Replacements in a nanobody against a PfkB domain-containing carbohydrate kinase protein

The starting design was a nanobody of 120 residues, modelled against a carbohydrate kinase PfkB domain-containing protein, of which the target sequence may be just one domain.

Target: MIANEGEIRDISDIDEPEQAACWLLARGPEWVVVTLGARGALLVRADQAVHLPALPAVAADTSGAGDVF

Starting nanobody: QVQLQESGGGLVQAGGSLRLSCAASGSSLRMNSAGWYRQAPGKQRELVAHSASSGRTYYADSVKGRFTISRDNAKNTVYLQMNSLKPEDTAVYYCNAWFARNPYIYDIYWGQGTQVTVSS

Predicted structure:
């Protein structure tokens, strides 16, 4: 399940994305991803969450392995 | 190993008050954020109150003005003060807390639940 902050707030009526994700997990999915715009994404499971900083587009463009762009 | 221990539940008459406590043990880390959920029979679990790491609080509309969440970070404990209780507040109440290992990884724990029963 993937949603942005606005979408998960609208569904859950909860302003904080972390708690909105926990609310959604109780409703069925095994994991939830909340996209946070420029701050990346939050991946939430029942027992753990991971904050992924500004990810695939930024990492692909500016990764230290390859200033190949 | 972190454990969340809930206390303060029980039977109370409508209009009464209860204070729930949820204490974390088994870790030197402080709660990053914490909240209370409840689940009544035949209903889905709902968020009741939440205390974010920023200090911002959230309350479900059904409890605003009656319930207050607070934390004591020195004791690694979160509280829910429940006033003006109604039969509709009858549920199992669950504590939830997040602990940051680092800026990127959080461990999430749930209490076992404590029954709150409000009689008319």
């Amino acid at each position: 399940m993937i949603a942005n902050e606005g979408e998960i707030r609208d569904i859950s009526d909860i302003d904080e994305p972390e708690q909105a994700a926990c609310w959604l997990l109780a409703r069925g999915p095994e994991w939830v991803v909340v996209t946070l715009g420029a701050r990346g994404a939050l991946l939430v499971r029942a027992d753990q969450a991971v904050h992924l900083p500004a990810l695939p587009a930024v990492a692909a463009d500016t990764s230290g392995a390859g200033d190949v762009f | 190993q972190v454990q969340l221990q809930e206390s303060g539940g029980g039977l109370v008459q409508a209009g009464g008050s209860l204070r729930l406590s949820c204490a974390a043990s088994g870790s030197s880390l402080r709660m990053n954020s914490a909240g209370w959920y409840r689940q009544a029979p035949g209903k889905q679990r709902e968020l009741v109150a939440h205390s974010a790491s920023s200090g911002r609080t959230y309350y479900a509309d059904s409890v605003k003005g009656r319930f207050t969440i607070s934390r004591d970070n020195a004791k690694n404990t979160v509280y829910l003060q429940m006033n003006s209780l109604k039969p509709e507040d009858t549920a199992v109440y669950y504590c939830n807390a997040w602990f940051a290992r680092n800026p990127y990884i959080y461990d999430i724990y749930w209490g076992q639940g404590t029954q709150v029963t409000v009689s008319s």

All structures and outcomes here were computed, so every statement about binding is a prediction and none is a measurement. Residues are numbered sequentially along each chain, without an antibody numbering scheme.

The binder's CDR3 lay along a target strand and its flanking loops, with the backbones of Y104, Y106 and I108 hydrogen-bonded to those of target H51, A49 and D47. Binder W98 packed against target E18, C22, V44 and A49. Along the target's helix, binder Y37 and H50 hydrogen-bonded to Q19, and binder Q44 to R27. CDR2 faced the acidic target loop from D13 to E16, where binder R56 formed a salt bridge with E16 and binder Y58 touched D13 and I14. Each trial altered the working design, meaning the best one so far.

Trial 1. D107N removed a charge from a CDR3 residue that only grazed target D47 and Q48. The variant was predicted to bind about as tightly as the working design. The asparagine hydrogen-bonded to target Q48, but this evidently added little, perhaps because water competes well for such bonds. It was not kept.

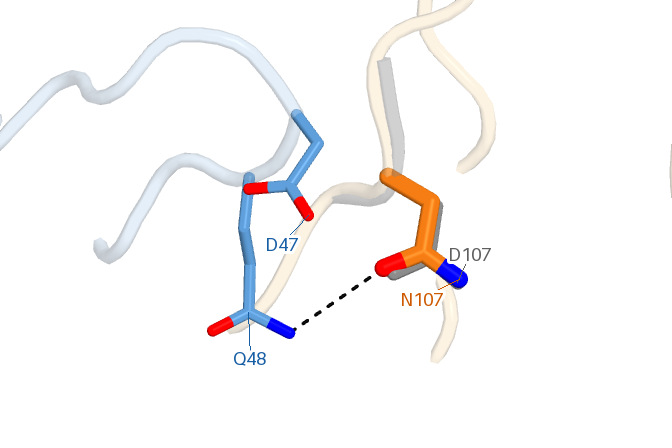
D107N beside target D47 and Q48, with the old side chain in gray, the new one in orange and the target's residues in blue. These views use one predicted model apiece and draw its polar contacts as dashes; only those that persist from model to model count as bonds in the text.

Trial 2. S33R put a long, positive side chain in CDR1, where the serine had brushed target Q19. Set against the working design, its computed binding was indistinguishable. The arginine made salt bridges with target E16 and E18, and binder W110 gained a hydrogen bond to the backbone of target A46, while binder H50 lost its bond to Q19. That loss and the cost of ordering a flexible side chain may have offset the gains. Serine stayed.

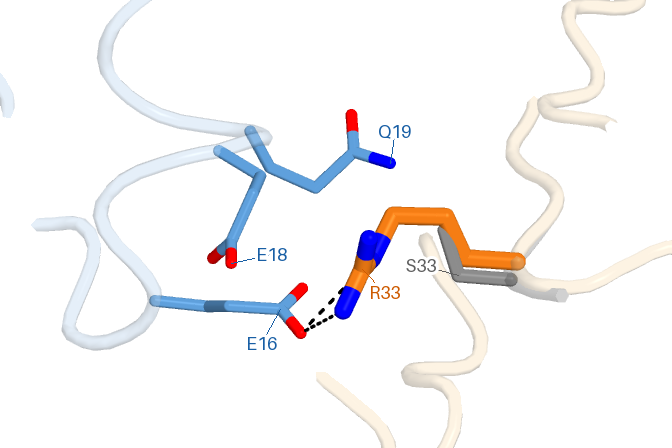
S33R with target E16, E18 and Q19.

Trial 3. S54D added a negative charge at a CDR2 position with no steady target contact. Introducing it raised predicted binding by a large margin, and it entered the working design. The aspartate made no steady contact either. Elsewhere, binder S33 gained hydrogen bonds to target E16 and Q19, and binder N96 bonded to Q19 as binder H50 let go of it. The effect was presumably indirect, perhaps through the shape of CDR2, but the contacts do not reveal how.

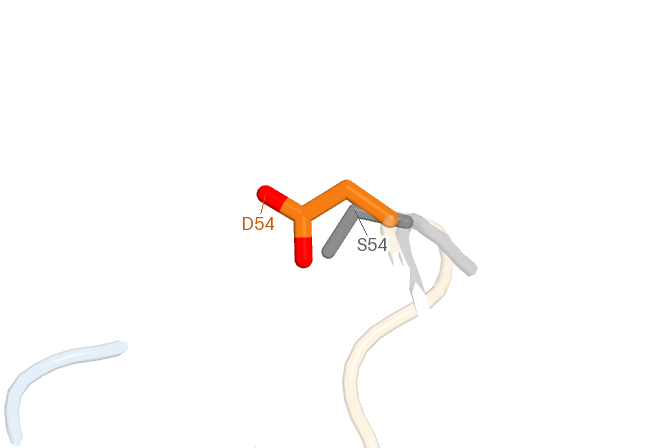
S54D, with no target residue close enough to be drawn.

Trial 4. Y58H+Y106R replaced two binder tyrosines. Y58 by now had no steady target contact, whereas Y106 paired its backbone with target A49 and packed against that residue. The combination appeared to impair modelled binding severely and was discarded. The complex could no longer be placed with confidence, so there were no new contacts to read. Disturbance of the CDR3 pairing was plausible, though this trial alone could not separate the replacements.

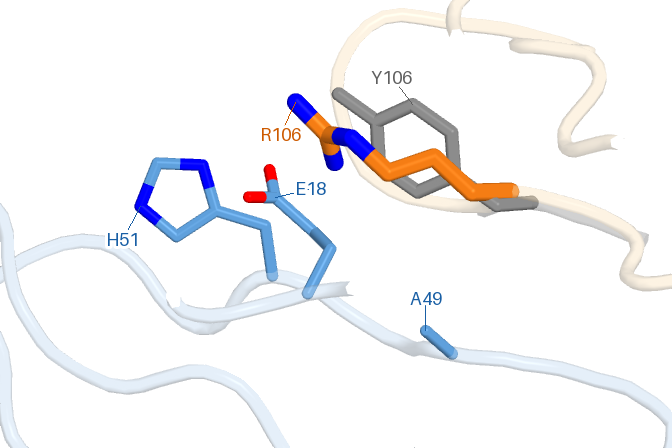
Y106R with target E18, A49 and H51.

Trial 5. Y106I alone exchanged the ring that lay on target A49 for a branched aliphatic side chain. According to the model, this probably lowered affinity greatly, and the tyrosine was retained. Again no reliable pose emerged. Isoleucine can make the same backbone hydrogen bonds and is comfortable in strands, so the tyrosine side chain itself seemed to matter, possibly by supporting the shape of CDR3 in a way neither isoleucine nor arginine could.

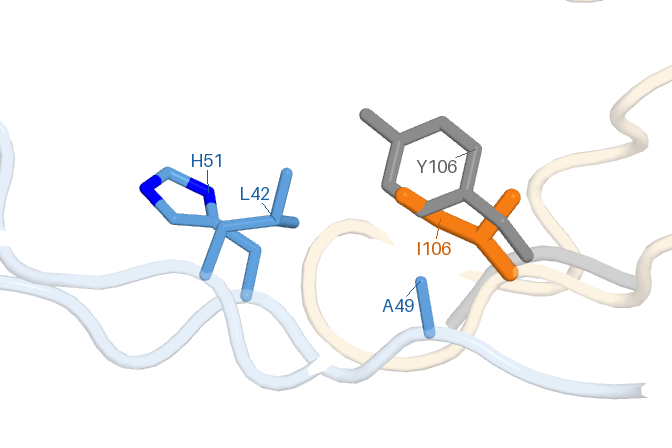
Y106I with target L42, A49 and H51.

Trial 6. G35H introduced a ring at a CDR1 glycine that had only slight contact with target Q19. The variant was predicted to bind far less tightly and was dropped. The histidine itself hardly touched Q19, but binder S33 lost its bonds to target E16 and Q19, and binder Y37 lost its bond to the Q19 backbone. A regained salt bridge from binder R56 to E16 did not compensate. The glycine probably left room for its neighbours to close around Q19.

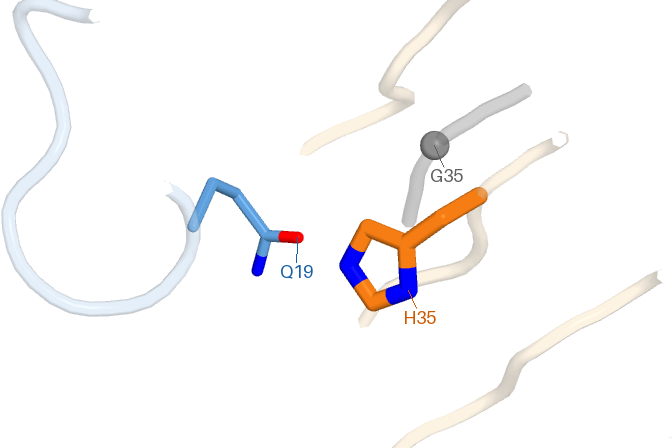
G35H with target Q19.

Trial 7. S33D placed a carboxylate where the binder's serine now hydrogen-bonded to target E16 and Q19. Compared with the working design, its computed binding was far inferior, so it was set aside. The aspartate merely brushed target E18, and binder H50 and A52 no longer packed on E16. Repulsion is the likely reason, since a hydroxyl able to donate a hydrogen bond had become a negative charge beside two glutamates.

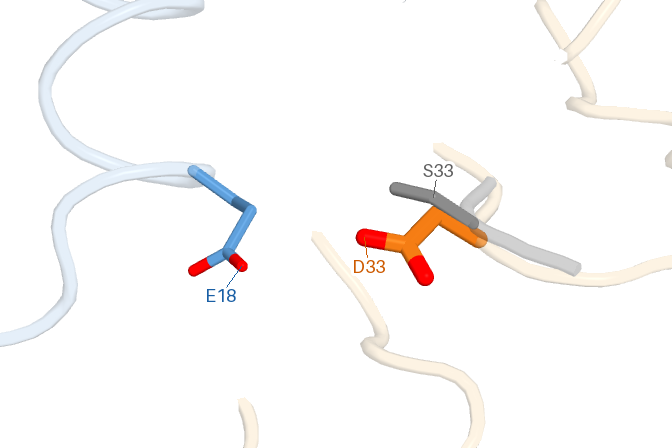
S33D with target E18, the old binder laid onto the new pose.

Trial 8. S53V made a CDR2 residue hydrophobic at a point of marginal contact with target E16. The replacement left predicted binding essentially intact. The valine had no steady target contact, which suggests that the serine side chain had contributed little and that there was nothing nearby for valine to bury. The working design was unchanged.

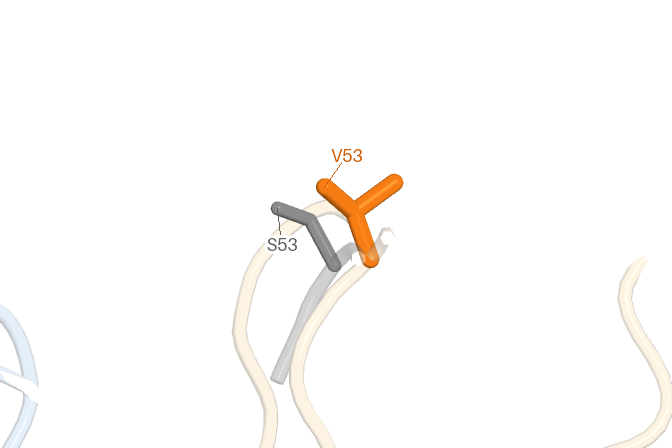
S53V, with no target residue near enough to be shown.

Trial 9. Y58H was now tried alone, replacing the CDR2 tyrosine that had no steady hold on the target. It appeared to have no real effect on modelled binding and was not carried forward. The histidine packed on target D15, and binder H50 gained a hydrogen bond to the same residue. Because histidine was tolerated here, Y106R became the likelier cause of the loss in trial 4.

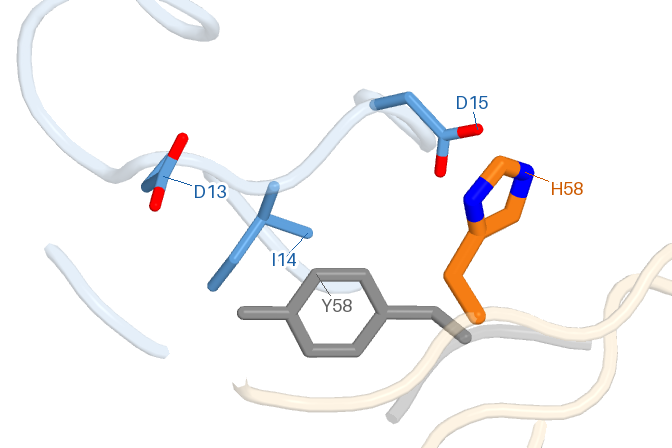
Y58H with target D13, I14 and D15.

Trial 10. Y58I put a purely aliphatic side chain in place of that same uncommitted tyrosine. The model indicated that affinity probably fell, and the variant was rejected. The isoleucine only skimmed target I14 and E16. Binder Q44 gained a hydrogen bond to target R27, but binder S33 lost its bonds to E16 and Q19, and binder H50 came off E16. A side chain with no polar group may have been a poor neighbour for this acidic loop.

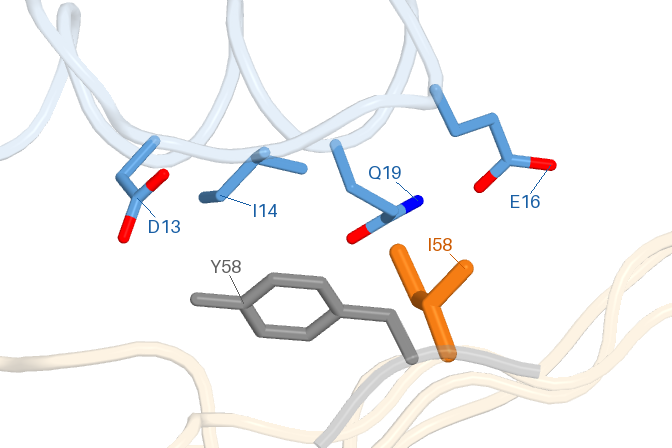
Y58I with target D13, I14, E16 and Q19.

Trial 11. N32S shortened a CDR1 residue that had no steady contact with the target. The variant was predicted to bind about as well as the working design. The serine also stayed clear of the target, consistent with a position outside the interface where either small polar residue would serve. Asparagine remained.

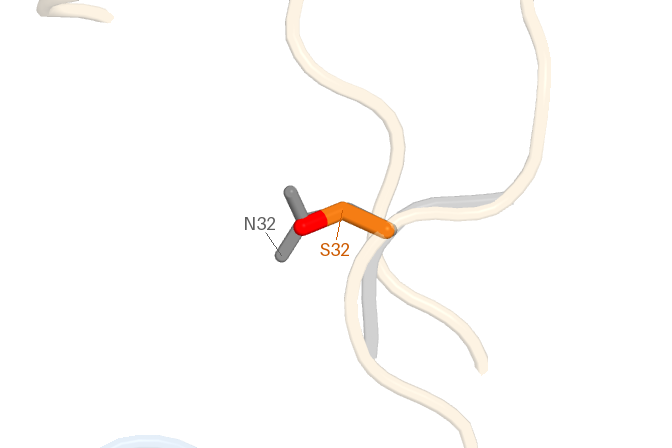
N32S, with no target residue within drawing range.

Trial 12. Y58L substituted leucine for the CDR2 tyrosine, which still lacked a steady target contact. Against the working design, its computed binding was inferior, and it was not kept. The leucine made only glancing contact with target I14. Binder Q44 bonded to target R27 and binder H50 to Q19, but binder S33 again lost its bonds, and binder Y37 lost the Q19 backbone. The similar results for leucine and isoleucine pointed to aliphatic character, more than branching, as the difficulty.

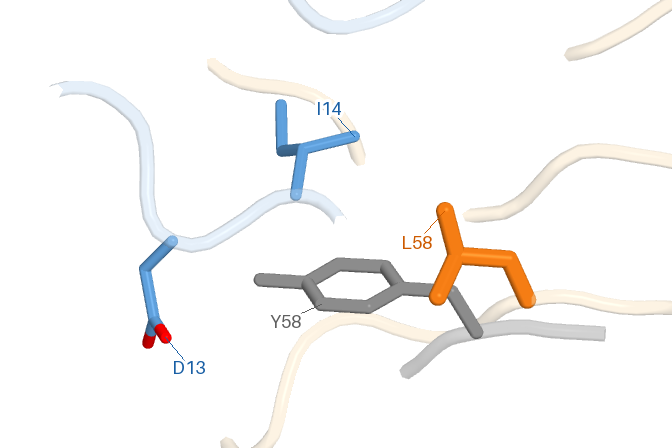
Y58L with target D13 and I14.

Trial 13. G35L+I108V enlarged the binder glycine that grazed target Q19 and trimmed the CDR3 isoleucine that packed on target D47 and Q48 while bonding to the D47 backbone. Together they lowered predicted binding sharply, and neither was kept. No dependable pose was obtained. Crowding at position 35 would fit the result with histidine, but lost packing at position 108 could also have contributed.

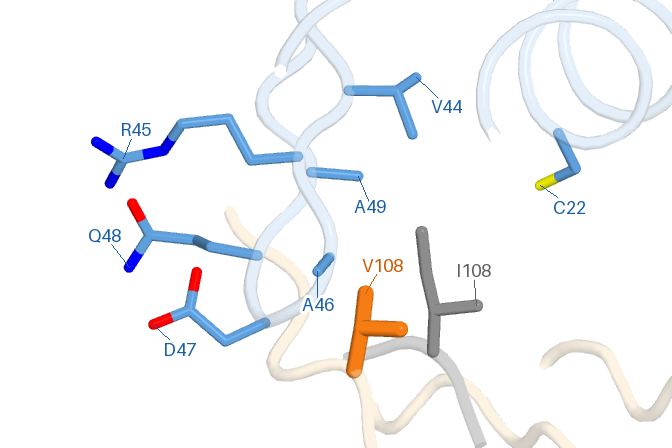
I108V with target C22 and the stretch from V44 to A49.

Trial 14. A34M+I108Q lengthened a CDR1 alanine in slight contact with target Q19 and put a polar amide in place of the isoleucine lying on target D47 and Q48. The pair appeared to impair modelled binding heavily and was discarded. The model gave no trustworthy arrangement of the complex. Methionine may have strained the binder, or glutamine may have packed poorly, and the trial could not tell these apart.

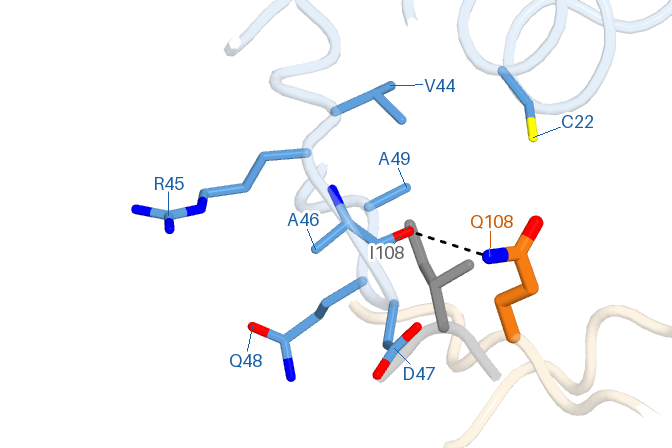
I108Q with target C22 and residues V44 through A49.

Trial 15. S33T+A34N added a methyl group to the binder serine that bonded to target E16 and Q19, and an amide to the alanine that brushed Q19. By the model's estimate, affinity probably rose, and both replacements joined the working design. The threonine kept the hydrogen bonds and also packed on target E16 and E18, while the asparagine still hardly touched Q19. Binder Y106 lost its packing on target A49, so that contact alone was unlikely to explain the earlier need for tyrosine. The contacts suggested threonine as the source of the gain, although it was not tested separately.

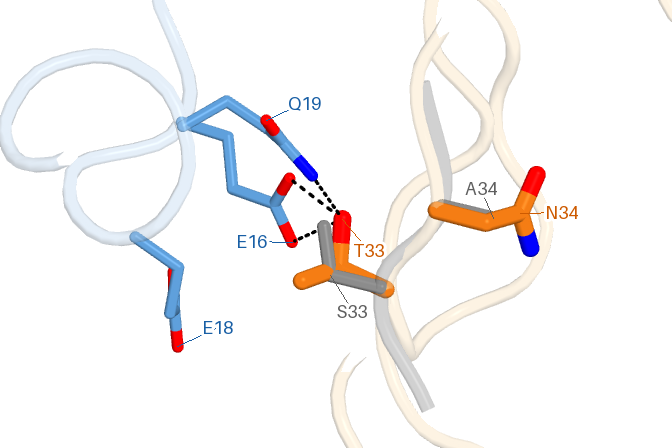
S33T+A34N with target E16, E18 and Q19.

Trial 16. N34S shortened the newly introduced asparagine, which lay at the fringe of target Q19. The variant was predicted to bind about as tightly as the working design, which kept N34. Serine made the same faint contact. The amide was therefore apparently dispensable, which fitted a role for T33 in the previous gain without proving it.

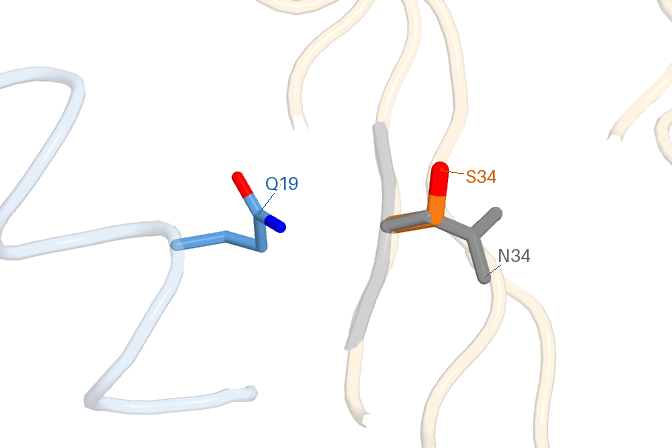
N34S with target Q19.

Trial 17. T33I+I105M removed the binder hydroxyl that bonded to target E16 and Q19, and changed the CDR3 isoleucine that packed on target Q48. Measured by the model against the working design, binding was far inferior, and the pair was dropped. I33 kept only the packing on target E18, and M105 just reached target A49, on which binder Y106 packed once more. Isoleucine cannot make the hydroxyl's bonds, but the loss of packing on Q48 may have mattered as well.

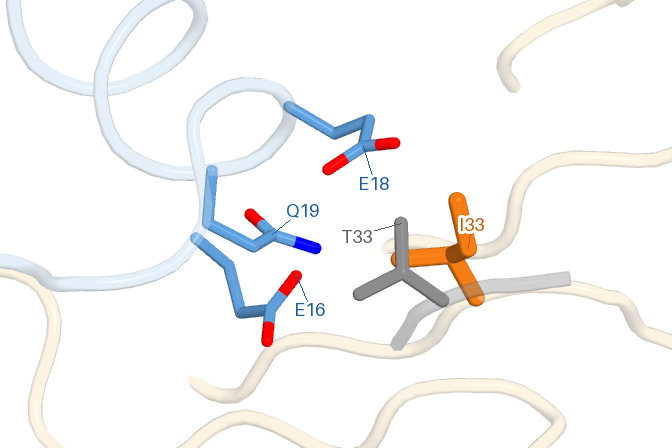
T33I with target E16, E18 and Q19.

Trial 18. Y58Q replaced the CDR2 tyrosine, which in the current working design packed on target D15, with a flexible amide. Introducing it raised predicted binding, and it was carried forward. The glutamine hydrogen-bonded to the backbones of target D13 and D15 and packed on I14 and D15, although binder H50 lost a bond to target E16. An amide can both donate and accept, which probably suited the loop's exposed backbone. This would also fit the tolerance of histidine and the losses with aliphatic residues, though those were tried on an earlier design.

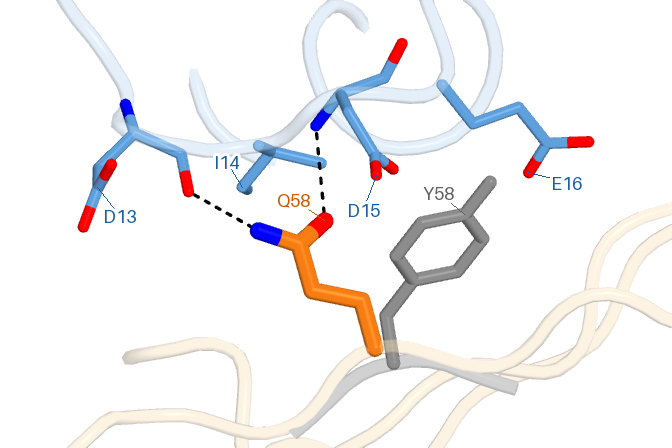
Y58Q with target D13, I14, D15 and E16.

Trial 19. I108M exchanged the branched side chain on target D47 and Q48 for an unbranched one of similar size. It appeared to weaken modelled binding drastically, and isoleucine stayed. The binder had no well-defined pose. With this replacement isolated, hydrophobicity alone was evidently insufficient, and isoleucine's shape may have held the end of the CDR3 pairing in place. The earlier variants containing valine or glutamine were consistent with that reading.

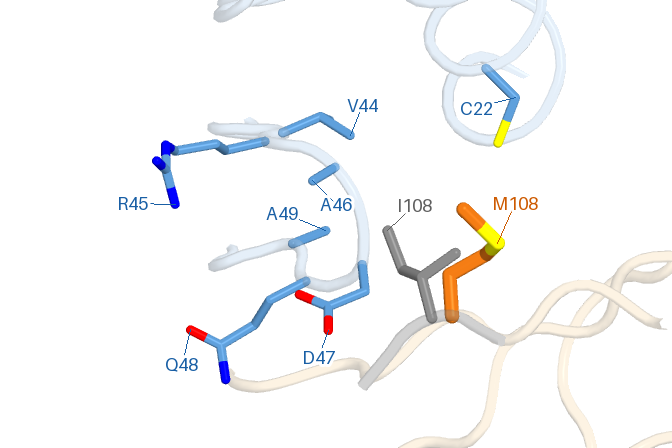
I108M with target C22 and the segment from V44 to A49.

The best design overall came from trial 18. It carried S33T+A34N+S54D+Y58Q, had a confidently modelled interface, and was predicted to bind far better than the start.

Final nanobody: QVQLQESGGGLVQAGGSLRLSCAASGSSLRMNTNGWYRQAPGKQRELVAHSASDGRTQYADSVKGRFTISRDNAKNTVYLQMNSLKPEDTAVYYCNAWFARNPYIYDIYWGQGTQVTVSS

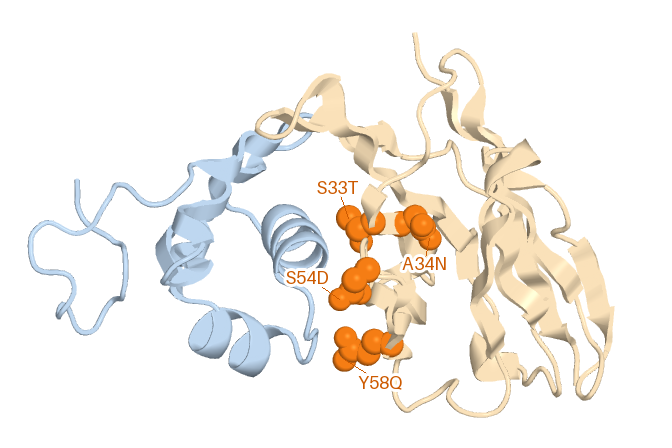
The whole final complex, with the target in pale blue, the binder in pale orange and the side chains that differ from the start as orange spheres.

For this target, the predictions favor a CDR3 that pairs its backbone with target D47, A49 and H51, with tyrosine at binder position 106 and isoleucine at 108. Binder W98 on the hydrophobic patch of target C22, L42, V44 and A49 was also part of the final interface, as were binder Y37 and N96 on target Q19, though none of these was varied.

Facing target E16, E18 and Q19, the predictions favor a small hydroxyl side chain at binder position 33, with threonine in the best design, and glycine at 35. Along the acidic loop they favor glutamine at 58, which can bond to the target's backbone. They also favor aspartate at 54, despite its lack of direct contact. The modest changes tried at binder positions 32, 53 and 107, and the exchange of asparagine for serine at 34, made little predicted difference.

The changes to avoid, on the same evidence, are a negative charge at binder position 33, bulk at 35, aliphatic residues at 58, and replacement of Y106 or I108. An added salt bridge or hydrogen bond did not by itself ensure better predicted binding, so each is best judged alongside what happens to the contacts around target E16 and Q19.